Editing a minibinder against the bacteriophage CI repressor

The target is the CI repressor of a bacteriophage, possibly just one domain of it. The site is a helical surface with exposed hydrophobic side chains, flanked by an acidic patch and the chain's C-terminal loop.

Target sequence: MTHSIQPNGVPELTLGWRIQMAIDAAGLKQTDLMDYFELSRGTISRWCRDDGVPPKRHQIMQIALMTGVNATWLETGKTPTGGGGGEENTDYGLKVRSSTN

Starting binder, 85 residues: MSEEEEYSVKEVMRLLRRLEGVLDPEFIEYMESGLRRYLEYREAARRSGMPPSPRRERIDRLQLRIFYRLLMKEIEEEEEERRRR

Co-folded model of the target and the binder:
Amino acid sequence: MTHSIQPNGVPELTLGWRIQMAIDAAGLKQTDLMDYFELSRGTISRWCRDDGVPPKRHQIMQIALMTGVNATWLETGKTPTGGGGGEENTDYGLKVRSSTN
Amino acid sequence: MSEEEEYSVKEVMRLLRRLEGVLDPEFIEYMESGLRRYLEYREAARRSGMPPSPRRERIDRLQLRIFYRLLMKEIEEEEEERRRR
């Protein structure tokens, strides 16, 4: 229930839709993700429907590399051609979260 | 199982060690666990004389490559950050 229509009448392209798009564009199936992550079909299917717990950031990054899609776009929906991927404020799950000394 | 695969695991481990203190400890544990399982599975296959399946080899090799790519991206970001001072 995270699919909403924005005020401009355009449906929001959710993370789950982007994951399914990435899988399809790469010529893969959800079963390829099942085998790679060693997760159930139900879990992968729920990711693609935005139903319940989303994939962790490192899982999203692995999907991006597996499919060849841009990682920033997959995680955030932002296109790299329009604004460039210069904003690195988003923690992709690879670094310590705080920028403390 | 080839020596090239074992070398690649060692290289990924080296990159992980280089990024200790930078990477989230939970992510480090995740990657180390995957690498350890790969080595243990390979060792068990060697002892039993039953080679791993071609699909399992493809998946393991893909995972190793993806880990390498993730770590190299972080190293490049660290180097760029240092250059900016």

All structures here, and every verdict on whether binding rises, falls or holds, come from computation rather than measurement.

At the start, the binder's third helix lies across target Y36, Q62, L65 and M66, with one end near target D32 and D35 and the other near K95. Its second helix reaches target H58, Q62 and E38, and the loop before that helix pairs backbone to backbone with target L94 and V96. Each trial edits the best design so far, called the reference, and is compared with it.

Trial 1. Predicted effect on affinity of R37K, R55H and R69E: beneficial. On the second helix, binder K37 keeps the salt bridge to target E38. On the third, H55 trades arginine's salt bridges with target D32 and D35 for a hydrogen bond to D35, while position 69 only grazes target L65 either way. Binder E77 also loses its salt bridge to target K95. These contacts don't explain the gain, but all three edits carry forward in the new reference.

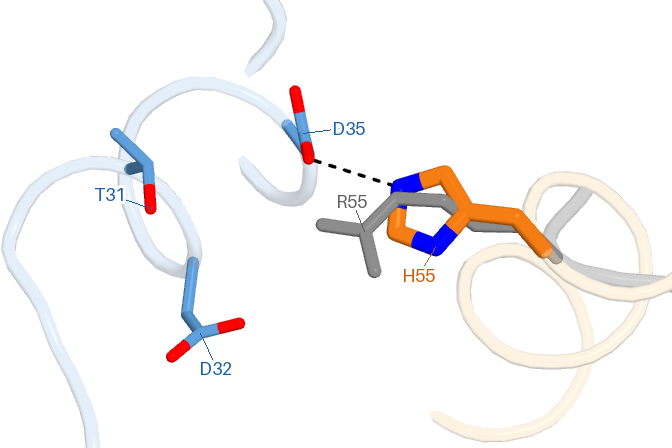
R55H beside target T31, D32 and D35, with the old side chain gray, the new one orange and target residues blue. Only one of the repeated predictions is pictured each time, with dashes for its possible hydrogen bonds; some don't hold up in repeat predictions, and the text doesn't count them.

Trial 2. If L23W and D24H are made, binding is likely to be far poorer. In the reference's loop, L23 rests against target L94 and D24 hydrogen-bonds to it through the backbone. The variant cannot be placed reliably on the target. A bulky indole may crowd the pairing, or losing the aspartate may reshape the loop. The reference stands.

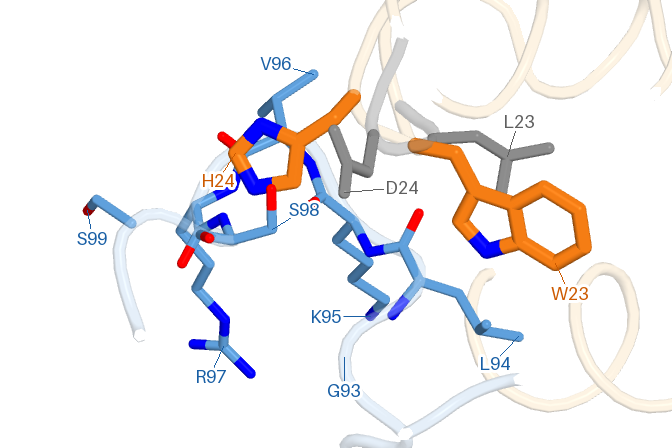
L23W and D24H overlaid on the earlier pose, near target L94, K95 and V96.

Trial 3. Predicted binding after E26W, K37N and R56Y is much weaker. Binder E26, on the second helix, gives up a salt bridge with target K56 for a tryptophan contact with target H58. Binder K37 and R56 both paired with target E38, and their neutral replacements hold on to nothing. Binder F27 and Y30 also lose packing around target H58. The new ring and a regained bridge from binder E77 to target K95 apparently cannot cover these losses, so the edits are dropped.

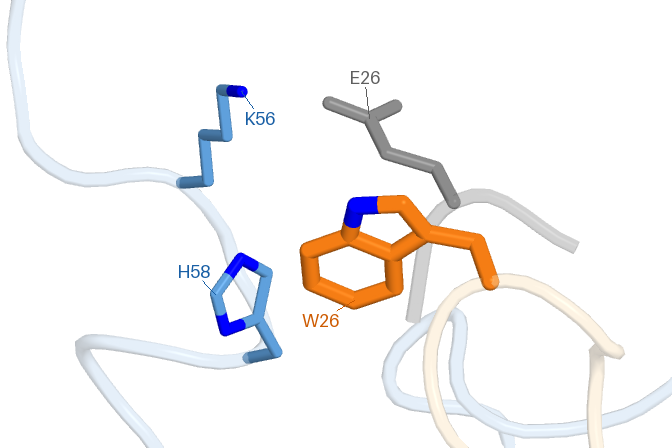
E26W with target K56 and H58.

Trial 4. The I66V, E77I variant's modelled affinity for the target increases. Both edits are on the third helix. V66 touches the same target residues as the isoleucine did: Y36, Q62, L65 and M66. Position 77 goes from brushing target K95 to having no stable partner. Elsewhere, binder I59 reaches target D32, K37 adds packing against target E38, and R65 hydrogen-bonds to the backbone of target L65, though Y30 leaves target H58. The smaller valine may let the helix seat better, but neither edit is tested alone. This becomes the reference.

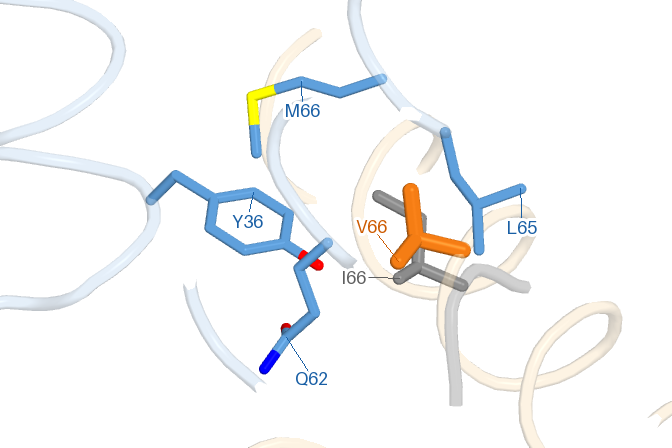
I66V among target Y36, Q62, L65 and M66.

Trial 5. According to the structural model, R56Q with L70R greatly decreases binding. Binder R56 has no lasting target contact in the current reference, whereas L70, midway along the third helix, sits against target Q62 and L65. No dependable bound arrangement emerges. Pushing a charge into that largely nonpolar contact is the likelier cause, and neither edit is kept.

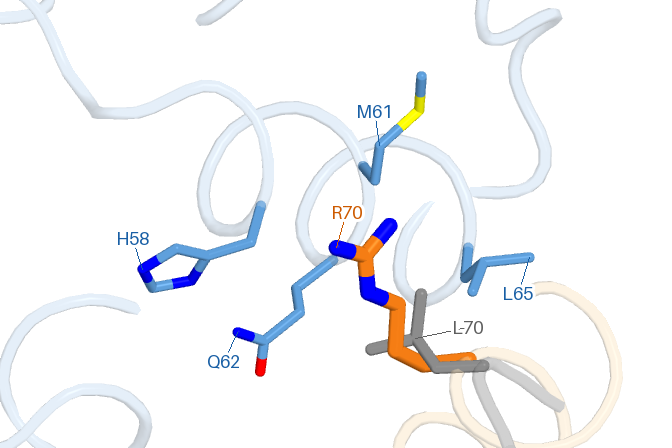
L70R overlaid on the earlier pose, with target H58, M61, Q62 and L65.

Trial 6. Expected effect on affinity of H55N and F67A: detrimental. Binder H55 hydrogen-bonds to target D35, but the shorter asparagine only skims D32 and D35. F67 lightly touches target Y36 and Q62, and alanine reaches neither. Binder V22 and Q63 gain hydrogen bonds to the target backbone, while I59 loses target Y36, L70 loses target Q62 and K37 loses its packing on target E38. Looser seating of the third helix is a plausible reading. The reference is unchanged.

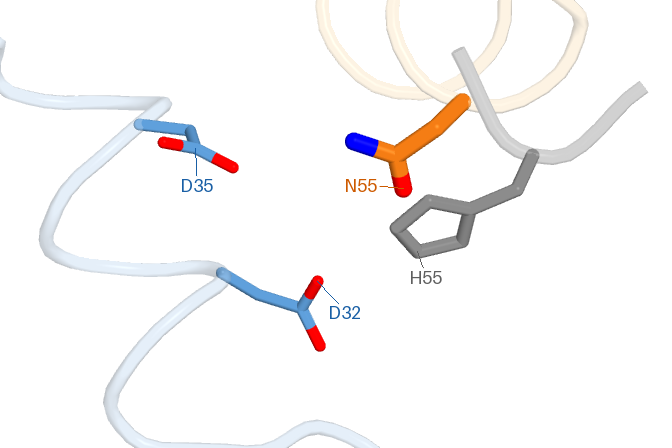
H55N beside target D32 and D35.

Trial 7. If F27Y, Q63L and R65V are made, binding is expected to be much poorer. In the reference, binder F27 leans on target H58, Q63 lies against target Y36, and R65 hydrogen-bonds to the backbone of target L65. The model finds no convincing position for the variant. Valine cannot supply that side-chain hydrogen bond and suits helices less well, though the added hydroxyl at 27 or the lost amide at 63 could also matter. All three are discarded.

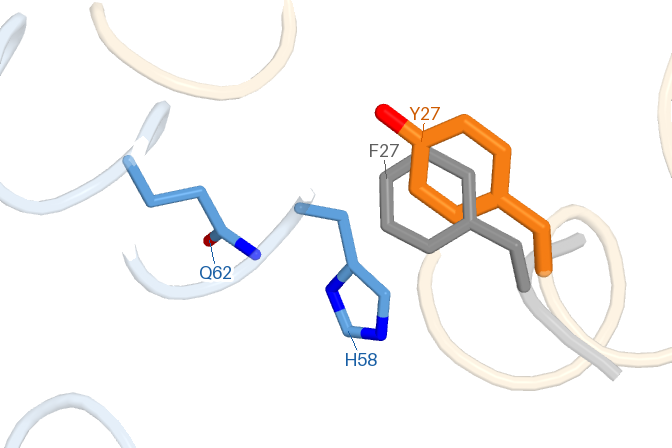
F27Y overlaid on the earlier pose, near target H58 and Q62.

Trial 8. Computed binding after R58L and L70E is far weaker. Binder R58, early in the third helix, forms a salt bridge with target D32, which leucine cannot do. L70E puts a carboxylate where leucine met target Q62 and L65. Where the variant would sit is uncertain. Both charge signs at 70 have now accompanied a steep drop, suggesting a need for a hydrophobic side chain, though each came with another edit. The reference stays.

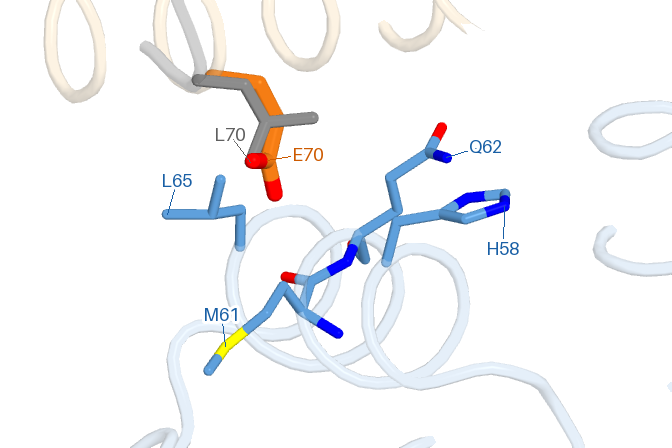
L70E overlaid on the earlier pose, with target H58, M61, Q62 and L65.

Trial 9. The R58K, V66S, F67L variant's predicted affinity decreases sharply. Lysine keeps the charge that binder R58 offers target D32, with less reach, and F67 has only a marginal contact to lose. V66, however, sits amid target Y36, Q62, L65 and M66. With no trustworthy complex to inspect, my main suspect is serine, which is small and polar for that hollow. Nothing carries forward.

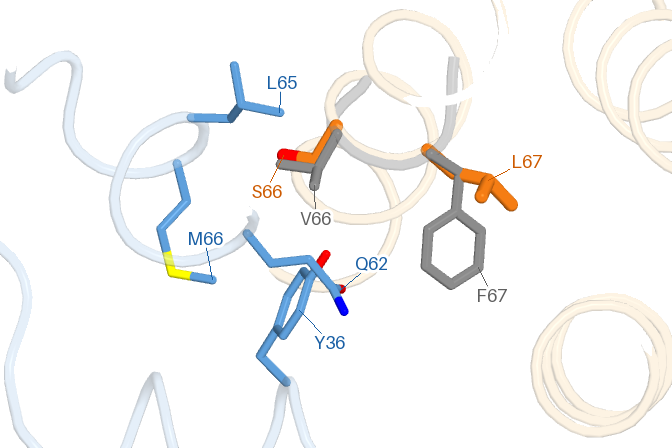
V66S and F67L overlaid on the earlier pose, with target Y36, Q62, L65 and M66.

Trial 10. According to the structural model, Q63W with V66W strongly decreases binding. Binder Q63 and V66 are about a helical turn apart, and both contact target Y36. The variant has no well-defined placement. Two indoles probably overfill the space, especially at 66, which accommodates valine or isoleucine. The reference is retained.

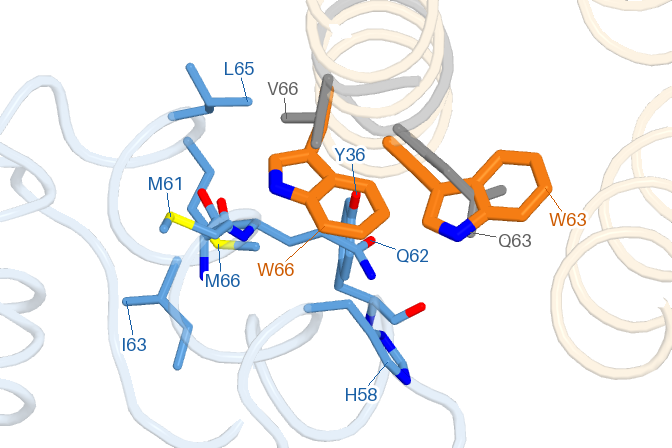
Q63W and V66W overlaid on the earlier pose, around target Y36, Q62, L65 and M66.

Trial 11. Predicted effect on affinity of R58V and L62P: strongly detrimental. The edits remove binder R58's partner charge for target D32 and the leucine that lies against target Y36 and M66. The model cannot settle on a complex. Proline lacks the backbone NH a helix needs, so it may also distort the main binding helix. Both edits are dropped.

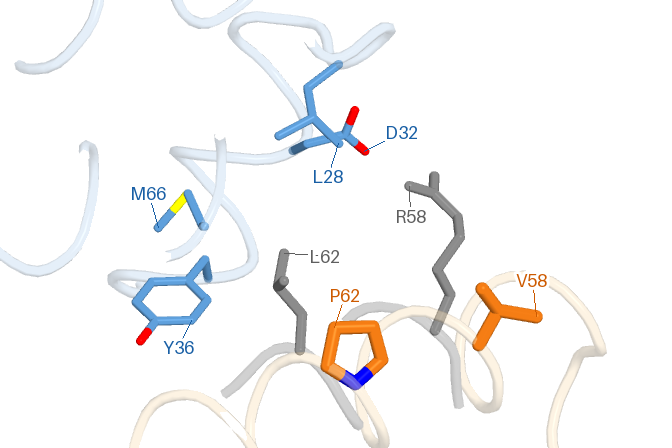
R58V and L62P overlaid on the earlier pose, with target L28, D32, Y36 and M66.

Trial 12. If I59D and Q63I are made, binding is likely to be far poorer. Binder I59 covers target D32, D35 and Y36, and Q63 adjoins the same tyrosine. No reliable docking results. An aspartate at 59 would offer the ring less nonpolar surface and probably repel the target's aspartates, while the share due to Q63I is unknown. The reference holds.

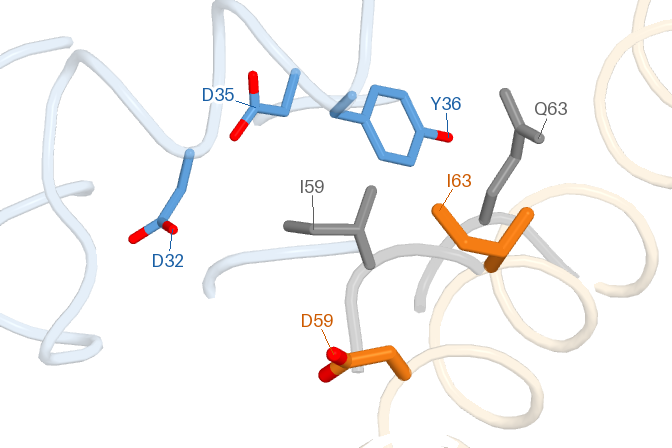
I59D and Q63I overlaid on the earlier pose, facing target D32, D35 and Y36.

Trial 13. Modelled binding after H55E and I59K is much weaker. Binder E55 loses the hydrogen bond to target D35, as one might expect of an acid facing an acid. K59 keeps target Y36 and forms a salt bridge with E38, but leaves D32 and D35. Further along, binder R65 loses its hydrogen bond and V66 loses target M66. A new ion pair seems a poor exchange for the helix's wider fit, and the variant is set aside.

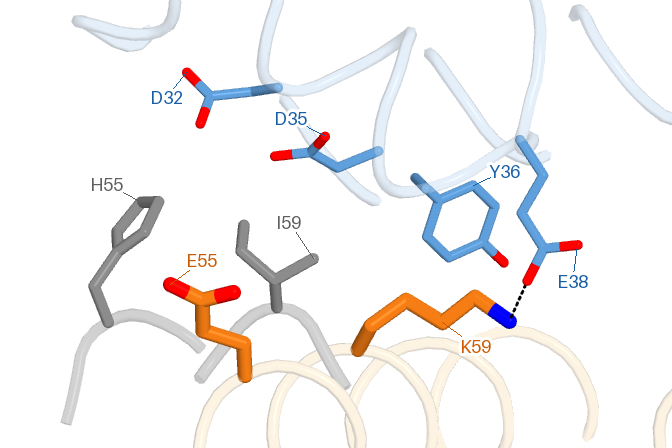
H55E and I59K with target D32, D35, Y36 and E38.

Trial 14. The Q63K, K73M variant's computed affinity for the target increases. Binder K63 still lies against target Y36, and now also hydrogen-bonds to its backbone and forms a salt bridge with target E38. Position 73, later in the same helix, had no consistent contact as lysine, but as methionine it nestles against target M61, L65 and Y92. Binder L70 gains target M61, while K37 gives up some packing with target E38. Each new side chain appears to suit its surroundings, so the credit cannot be divided. Both enter the reference.

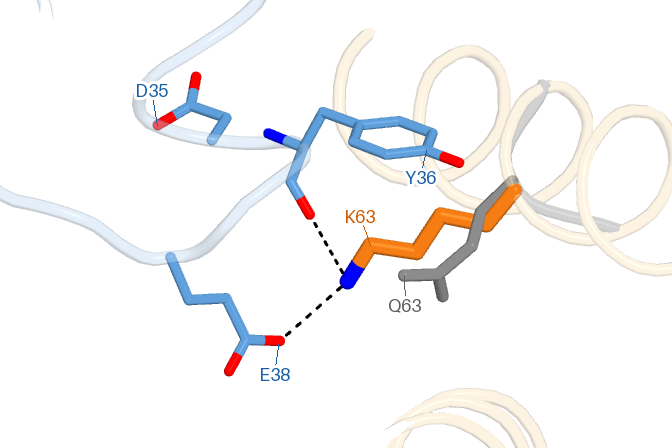
Q63K with target D35, Y36 and E38, the old binder overlaid on the new pose.

Trial 15. According to the structural model, E57A with E80R decreases binding. Neither third-helix position engages the target steadily, before or after. The only loss seen is the salt bridge from binder E81 to target K95. Arginine next door might compete for E81, but the contacts don't establish a cause. The edits are not kept.

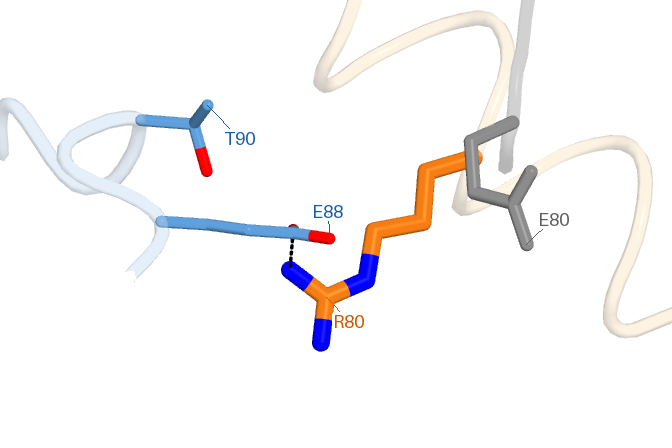
E80R near target E88 and T90.

Trial 16. Expected effect on affinity of L23Y and F67A: strongly detrimental. In the loop, binder Y23 keeps target L94 and adds K95, while A67 loses phenylalanine's light touch on target Y36 and Q62. The binder shifts: F27 gains target Q62, but K63 loses its hydrogen bond to target Y36, and L70 leaves target M61 and Q62. The larger ring at 23 may lever the binder out of place, or F67 may provide support, since L70 also lost Q62 in the other F67A variant. The reference stays.

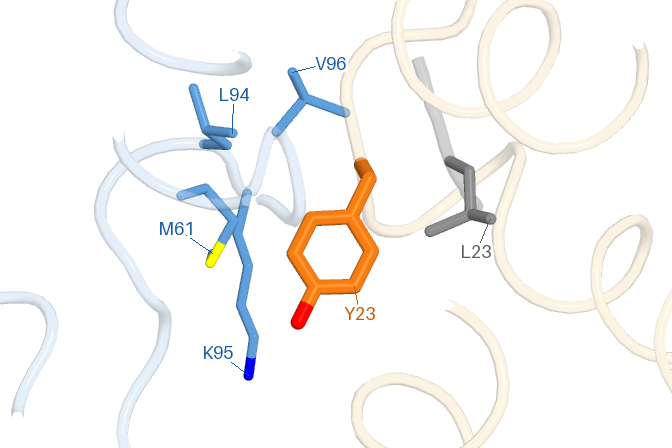
L23Y with target M61, L94, K95 and V96.

The best design overall is the one from trial 14, carrying R37K, R55H, Q63K, I66V, R69E, K73M and E77I. It is predicted to bind far better than the start, and its interface is modelled with confidence.

Final sequence: MSEEEEYSVKEVMRLLRRLEGVLDPEFIEYMESGLRKYLEYREAARRSGMPPSPHRERIDRLKLRVFYELLMMEIEIEEEERRRR

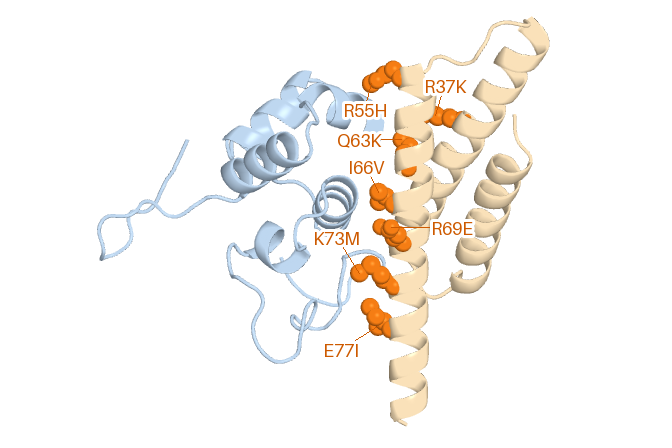
The whole final complex, with the target pale blue, the binder pale orange and side chains that differ from the start as orange spheres.

So what does this target want? Every trial combines edits, so preferences at single positions are inferences. The predictions favor a helix with a continuous stripe of aliphatic side chains. Binder I59 and L62 cover target Y36, a compact V66 fits among target Y36, Q62, L65 and M66, and L70 and M73 extend over target M61 and L65. In the final model, I77 continues the stripe onto target T90 and Y92.

Around that stripe, they favor complementary polar groups: binder K37 and K63 for target E38, H55 for target D35, R58 near target D32, and R65 for the backbone of target L65. At the far end, binder E74, E78 and E81 pair with target K95. Binder L23 and D24 hold target L94, while F27 meets target H58 and Y30 hydrogen-bonds to target Q62.

The predictions argue against charges at binder 59 or 70, acids facing the target's acidic patch, serine or tryptophan at 66, large aromatics at 23, alanine at 67 and proline within the binding helix.